A lysine on one helix of delta-endotoxin CytB from Paramarasmius palmivorus sits amid the site examined here, with a hydrophobic patch further along the helix and a strand and loops alongside. The binder is a 119-residue nanobody. Every structure is a model, and whether a change strengthens, weakens or preserves binding is decided by calculation, not measurement.

Target sequence: MSDEGGDLSMDKFQSNTIAQQTVSVKDMASKIVGFLKVALSVDLAQRDVDALVKEVEATFTGLKEAKANGWADFTKFYSGNNSSWQYRVQFAFPNPDLPDYFYSLVTTIRLQADILEESSWWGLQSSSRHNFSASIDAMELIVMKGFKDPLKPA

Starting nanobody: EVQLVESGGGVVQPGGSLRLSCAASGSVFNVLMMAWYRQAPGKQRELVALILASGDTDSADSVKGRFTISRVNAKDTVYLQMNSLRPEDTALYYCYMDRVARGRYVEYWGQGTLVTVSS

Modelled complex:
């Protein structure tokens, strides 16, 4: 049985803005994951949801490294006293319906906040509060056969 | 279509309590968050408290320890218990809900309920 579902692409979402007035990084990350879970119709176990929330949080707090590596672009909006980062990320999570397969999600996130200076983004922590918004512009969901795991029996 | 209906606003003395209710009507599925926002005269609308689909809650620093958001056994109703009220809590309080419908992010706002804290 050889299923090459790994090239299946989902229709791209129309850009969706998840706007908040004053929320923590953790709350915004949780909301983004909730959106992705529902929008992609993926049934994730709670531990996988929690892990994905931590991965999304890490993208907020890892923007300095992402810029240094060429993976993130910064834009300042002078008239609004805010700024945004645009970056592409890949997430991987188990496929609950097909053992030995996983989802690989590639998405573009535009994260905006009431933060004027680029360097002020470097101090963000899970509990940091800002008027965050996130746009999820491009999504490519691929079902891939899992890598061989030496700890799993054949 | 979802409609949000707030109730429980009114006039109260400083130190008093109020409990706001928000009922969502219609077919309510795939909720991401429910929340209360407030807007005082001459100020921007601000988040007061939120509850995520997971049940996790958070609130603005200005109301921590005084206001509690909750959702009782049903995903369609959210409450805001407001204790130790202060004059600066005077505002129009809005119920908010967002969700995913047909692959799209959608927001809903209530009409607001007025809370006045004065002696």
């Amino acid at each position: 049985m050889s299923d090459e579902g790994g090239d299946l692409s989902m229709d791209k979402f129309q850009s969706n803005t998840i706007a908040q007035q004053t929320v923590s990084v953790k709350d915004m990350a949780s909301k983004i994951v909730g959106f992705l879970k529902v929008a992609l119709s993926v049934d994730l176990a709670q531990r996988d949801v929690d892990a994905l929330v931590k991965e999304v949080e890490a993208t907020f707090t890892g923007l300095k490294e992402a810029k240094a590596n060429g993976w993130a672009d910064f834009t300042k909006f002078y008239s609004g006293n805010n700024s945004s980062w645009q970056y592409r990320v890949q997430f991987a999570f188990p496929n609950p319906d097909l053992p030995d397969y996983f989802y690989s999600l590639v998405t573009t996130i535009r994260l905006q906040a009431d933060i004027l200076e680029e360097s002020s983004w470097w101090g963000l922590q899970s509990s940091s509060r800002h008027n965050f918004s996130a746009s999820i512009d491009a999504m490519e969901l691929i079902v891939m056969k899992g890598f061989k795991d030496p700890l799993k029996p054949a | 279509e979802v409609q949000l209906v707030e109730s429980g606003g009114g006039v109260v003395q400083p130190g008093g309590s109020l409990r706001l209710s928000c009922a969502a009507s219609g077919s309510v599925f795939n909720v991401l968050m429910m929340a209360w926002y407030r807007q005082a005269p001459g100020k921007q609308r601000e988040l007061v408290a939120l509850i995520l689909a997971s049940g996790d809650t958070d609130s603005a620093d200005s109301v921590k320890g005084r206001f509690t958001i909750s959702r009782v056994n049903a995903k369609d109703t959210v409450y805001l218990q407001m204790n130790s009220l202060r004059p600066e809590d005077t505002a129009l309080y809005y119920c908010y809900m967002d969700r995913v419908a047909r692959g799209r992010y959608v927001e809903y706002w209530g009409q607001g309920t007025l809370v006045t804290v004065s002696s």

Numbering is sequential along each chain and follows no antibody scheme. Each mutant is compared with the baseline, the best design so far.

The first mutant changes Y to R at position 105, in CDR3. The tyrosine lies against target N16, T17, I18, K31 and F35, hydrogen bonding to K31 and, through its backbone, to N16. The mutant is predicted to bind far more weakly than the baseline, and no reliable complex emerges. Arginine probably suffers from giving up the aromatic ring and bringing positive charge near K31.

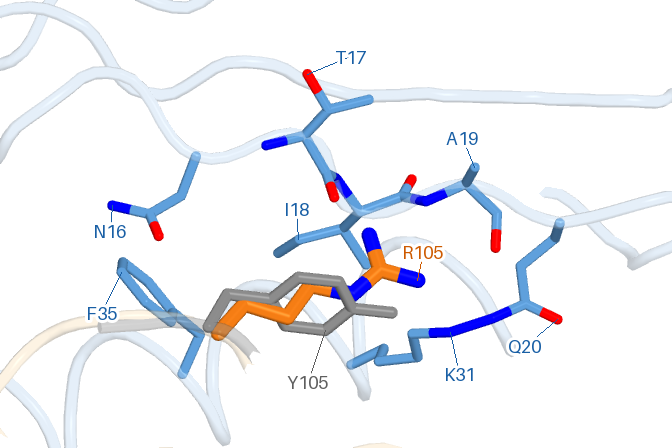
Y to R at position 105, overlaid on the baseline pose near target N16, I18, K31 and F35, with the old side chain gray, the new one orange and target residues blue. These views use one predicted model apiece and draw its polar contacts as dashes; some don't hold up in repeat predictions, and the text doesn't count them.

The next change is Y to W at position 105, replacing the same ring between the target's strand and helix. Predicted affinity increases, and this mutant becomes the baseline. Tryptophan keeps the backbone bond to N16 and rests on I18, A19 and K31. Elsewhere, binder Y37 gains a hydrogen bond to the backbone of target Q21, while binder V100 loses touch with A39. The broader ring may fit the strand better.

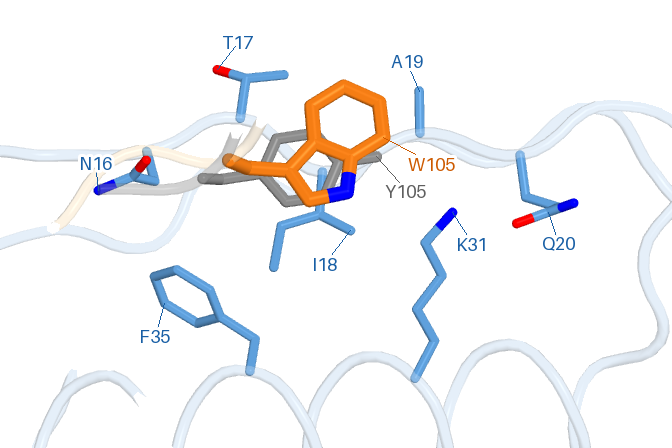
Y to W at position 105, with target N16, I18, A19, K31 and F35.

V to Y at position 100 alters a CDR3 residue that contacts target F35 and V38. According to the model, this likely diminishes binding severely. The mutant cannot be placed with confidence, perhaps because tyrosine is too bulky for the space valine occupies against the helix.

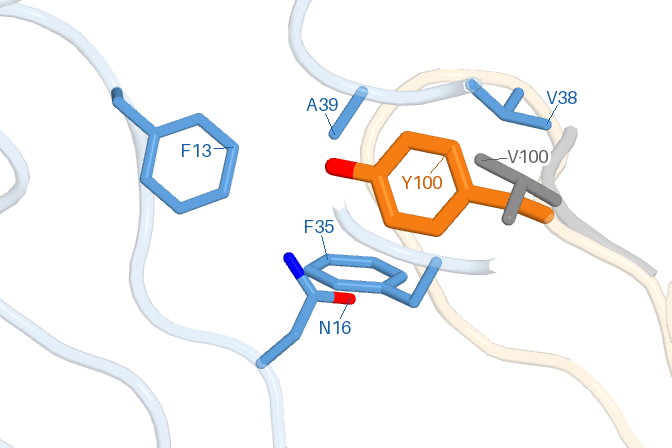
V to Y at position 100, overlaid on the baseline pose near target F35, V38 and A39.

N to L at position 30, in CDR1, replaces an asparagine resting on target V38. Its computed effect is to reduce binding sharply, leaving no dependable pose. The contacts do not explain this, since leucine would seem a natural partner for valine.

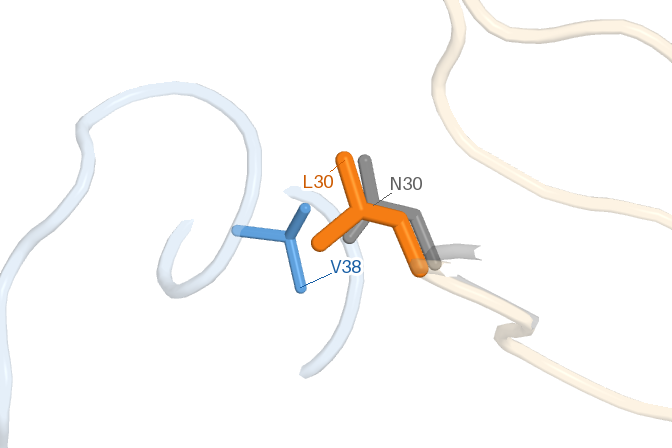
N to L at position 30, with target V38.

M to Q at position 33, also in CDR1, replaces a methionine lying against target Q20 and K31. The expected effect on affinity is beneficial, and the change joins W105 in the baseline. Glutamine hydrogen bonds to Q20, while neither it nor binder W105 now packs against K31. An amide of similar length probably suits these polar surroundings better than methionine does.

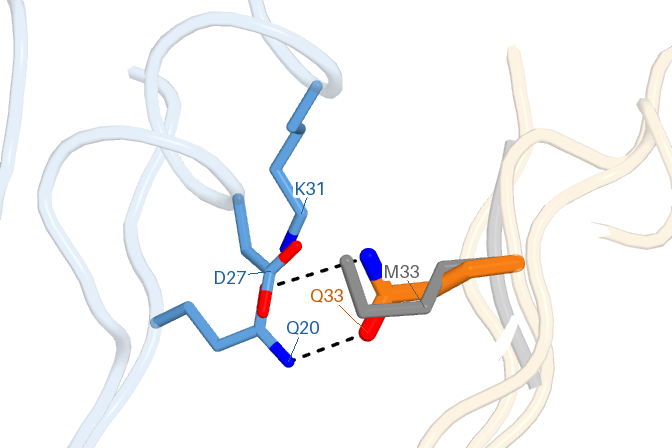
M to Q at position 33, with target Q20, D27 and K31.

W to Y at position 105 restores the original residue, now alongside Q33. In this baseline, tryptophan covers target I18, A19 and F35 and bonds through its backbone to N16. The mutant is predicted to bind more weakly, so tryptophan stays. Tyrosine retains the N16 bond, touches I18, K31 and F35, and hydrogen bonds to K31 and the A19 backbone. These added bonds apparently do not make up for the smaller ring.

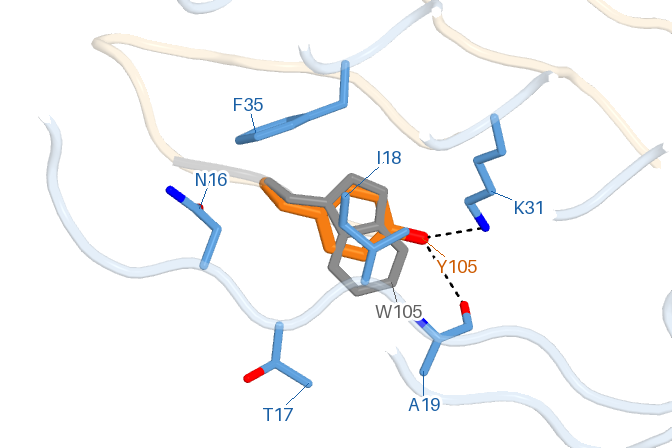
W to Y at position 105, with target I18, A19, K31 and F35.

D to N at position 58, in CDR2, neutralizes an aspartate that forms a salt bridge with target R129 while lying against the like-charged D27. Modelled affinity falls far below the baseline, and the binder's placement becomes uncertain. Because asparagine is nearly the same shape, the attraction to R129 seems to outweigh any repulsion from D27.

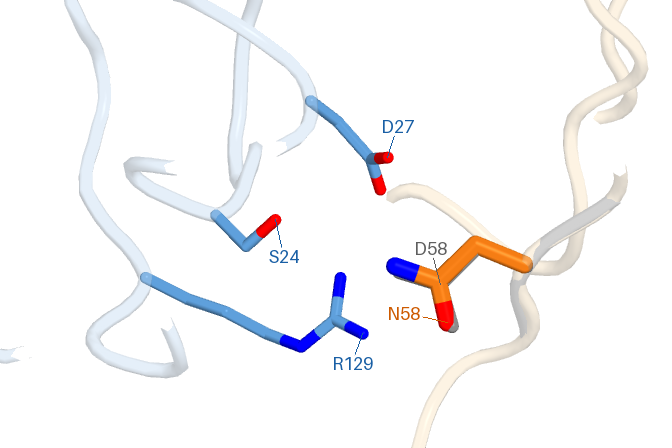
D to N at position 58, overlaid on the baseline pose near target S24, D27 and R129.

Y to L at position 96 changes a CDR3 tyrosine that, in the current baseline, hydrogen bonds to target K31. The model indicates that this likely weakens binding greatly, and it yields no trustworthy complex. Leucine has no hydroxyl to offer the lysine, which may account for the loss.

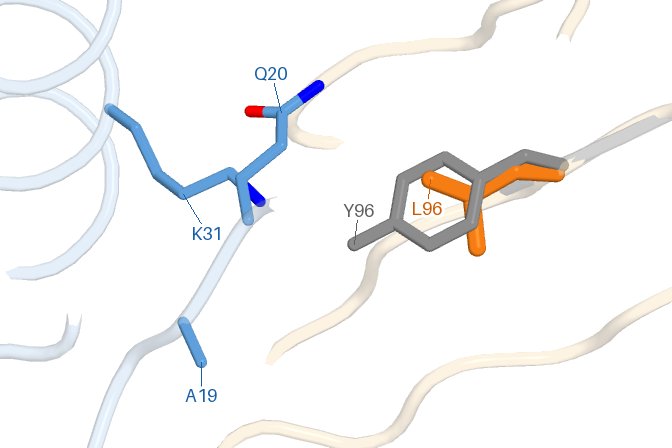
Y to L at position 96, overlaid on the baseline pose near target A19, Q20 and K31.

W to F at position 105 puts a smaller ring where tryptophan meets target I18, A19 and F35. The predicted result is reduced binding relative to the baseline. Phenylalanine keeps the backbone bond to N16 and contacts I18, K31 and F35 but, like tyrosine, does not pack on A19. This supports the inference that tryptophan's wider coverage of the strand matters.

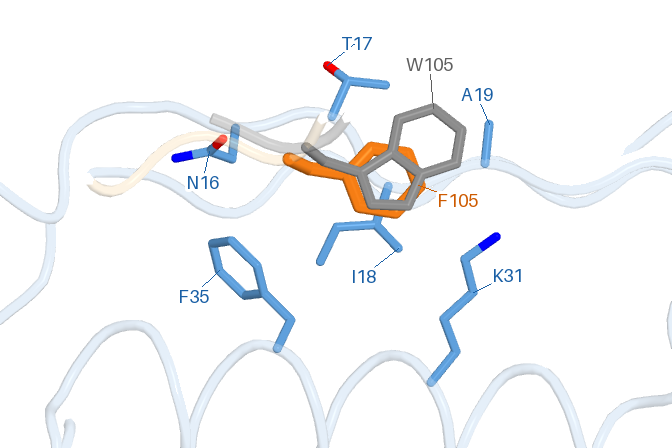
W to F at position 105, with target I18, A19, K31 and F35.

D to K at position 58 reverses the charge of the residue paired with target R129 and adjacent to D27. The expected effect on affinity is strongly detrimental. The nanobody adopts a different pose, in which the lysine only grazes target P96. Lysine might have paired with D27, but as with asparagine, losing the salt bridge to R129 appears to dominate.

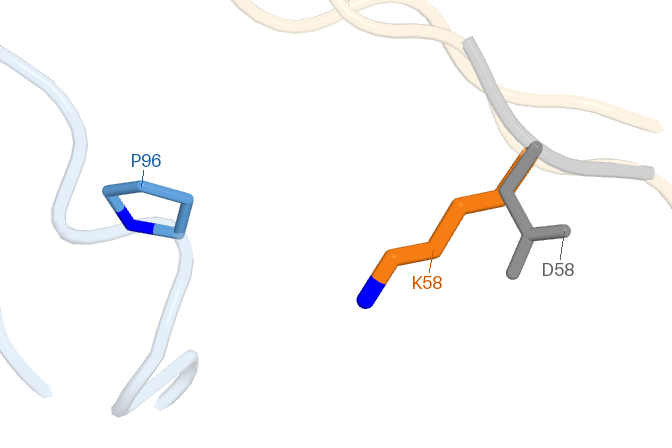
D to K at position 58, with the previous binder overlaid on the new pose near target P96.

Y to V at position 96 substitutes a short, branched side chain for the tyrosine bonded to target K31. This mutant is predicted to bind much more weakly than the baseline and has no well-defined pose. Valine cannot form that bond and probably leaves a gap as well.

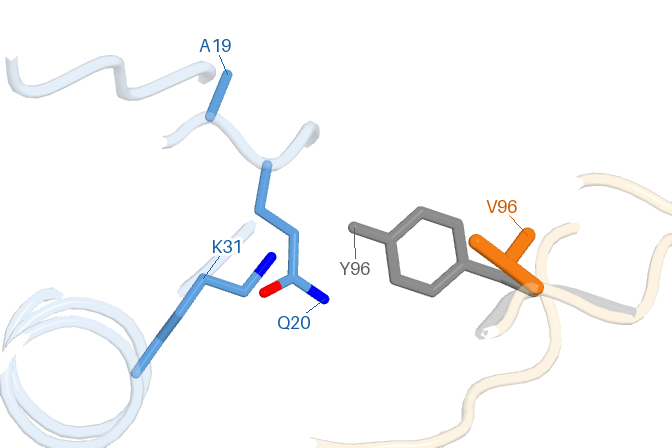
Y to V at position 96, overlaid on the baseline pose near target A19, Q20 and K31.

Y to W at position 96 enlarges the aromatic residue facing target K31. Computed affinity drops steeply, with no convincing arrangement of the two proteins. Aromatic character alone seems insufficient: tryptophan is bulkier and has no oxygen to accept a hydrogen bond from lysine.

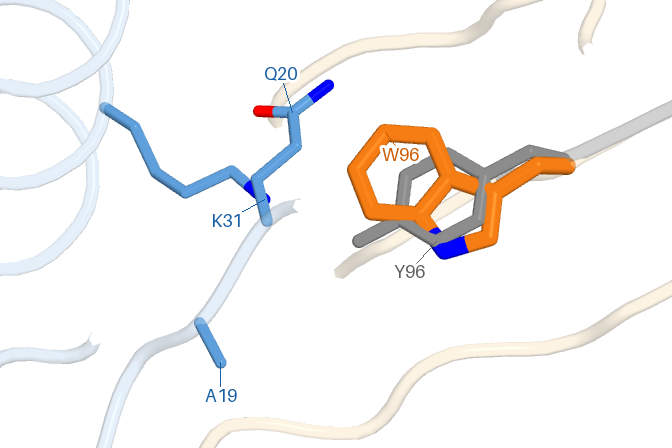
Y to W at position 96, overlaid on the baseline pose near target A19, Q20 and K31.

Y to N at position 96 offers target K31 an amide in place of the tyrosine hydroxyl. By the model's account, binding is likely much diminished, and the pose is unresolved. Asparagine can accept hydrogen bonds but may be too short to reach the lysine.

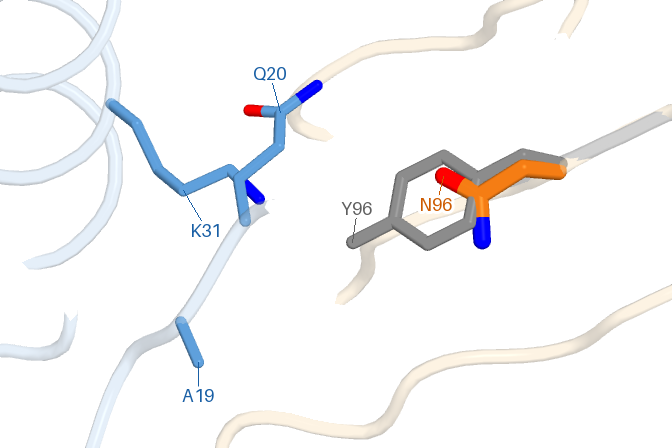
Y to N at position 96, overlaid on the baseline pose near target A19, Q20 and K31.

Y to D at position 96 exchanges the hydrogen bond partner of target K31 for an acidic residue. The predicted consequence is a large reduction in binding, again without a credible complex. Even an opposite charge does not stand in for tyrosine, suggesting that the ring's shape and the reach of its hydroxyl count together.

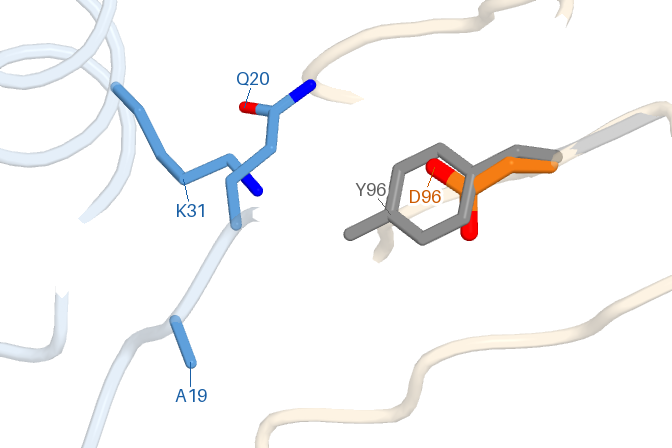
Y to D at position 96, overlaid on the baseline pose near target A19, Q20 and K31.

L to N at position 32, in CDR1, replaces a leucine seated on target G34 and F35. The modelled effect on affinity is highly unfavorable, and no firm placement is found. Glycine leaves an open stretch of helix beside the phenylalanine, which a polar amide probably covers less well than leucine.

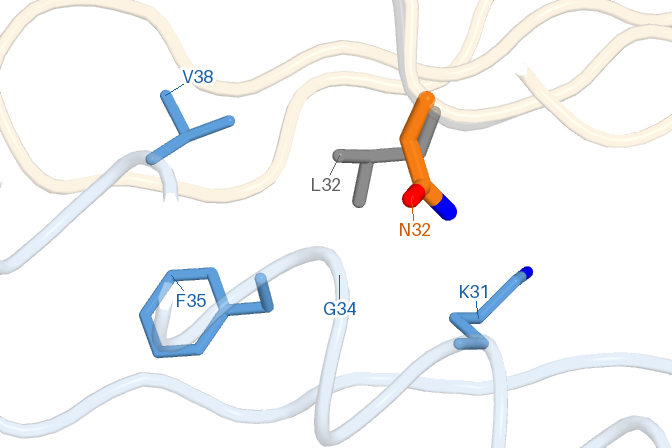
L to N at position 32, overlaid on the baseline pose near target G34, F35 and V38.

L to F at position 50, in CDR2, enlarges a residue lying against target D27. The mutant is predicted to bind far more weakly than the baseline, and its pose is doubtful. The rigid ring may crowd the aspartate or neighboring binder residues.

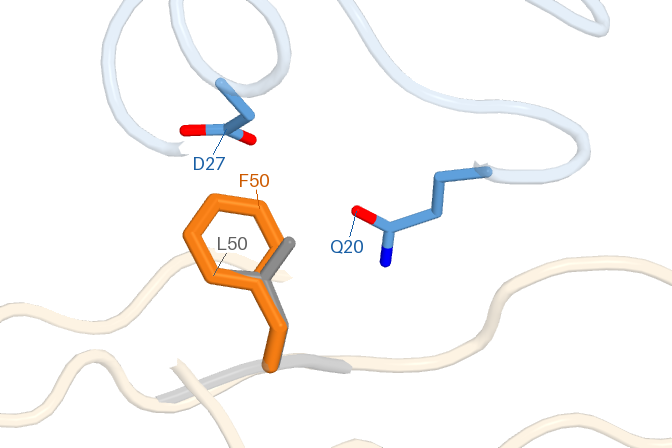
L to F at position 50, overlaid on the baseline pose near target Q20 and D27.

The best design overall carries Y to W at position 105 and M to Q at position 33. Its interface is modelled with confidence, and its predicted binding is far better than that of the starting nanobody.

Final nanobody: EVQLVESGGGVVQPGGSLRLSCAASGSVFNVLQMAWYRQAPGKQRELVALILASGDTDSADSVKGRFTISRVNAKDTVYLQMNSLRPEDTALYYCYMDRVARGRWVEYWGQGTLVTVSS

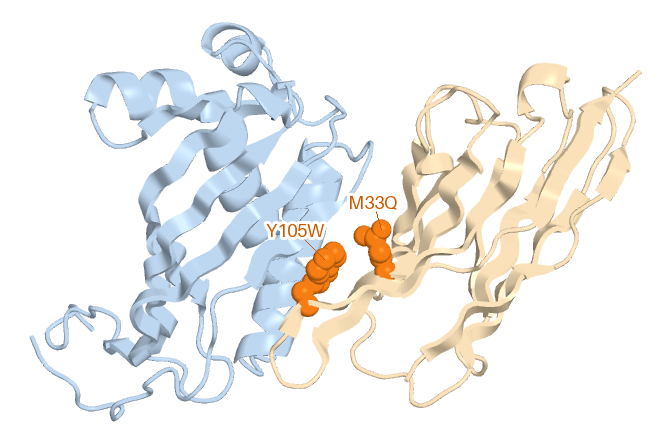
The whole final complex, with the target pale blue, the binder pale orange and the side chains that differ from the start as orange spheres.

Against this target, the predictions favor a large aromatic residue at binder position 105, with tryptophan spanning target I18, A19 and F35, and glutamine at position 33 bonding to Q20. Target K31 is met by binder Y96, for which no tested substitute serves, and by a salt bridge from binder D98, which was not varied. Position 58 calls for a negative charge facing target R129, despite the nearby D27. Along the helix, the preferred residues are aliphatic and modest in size: binder L32 on G34 and F35, V100 on F35 and V38, and L50 on D27. Asparagine is favored over leucine at position 30, for reasons that remain unclear. The changes to avoid are arginine or smaller rings at 105, loss of the acid at 58, replacement of the tyrosine at 96, a polar residue at 32, and aromatic bulk at 50 or 100.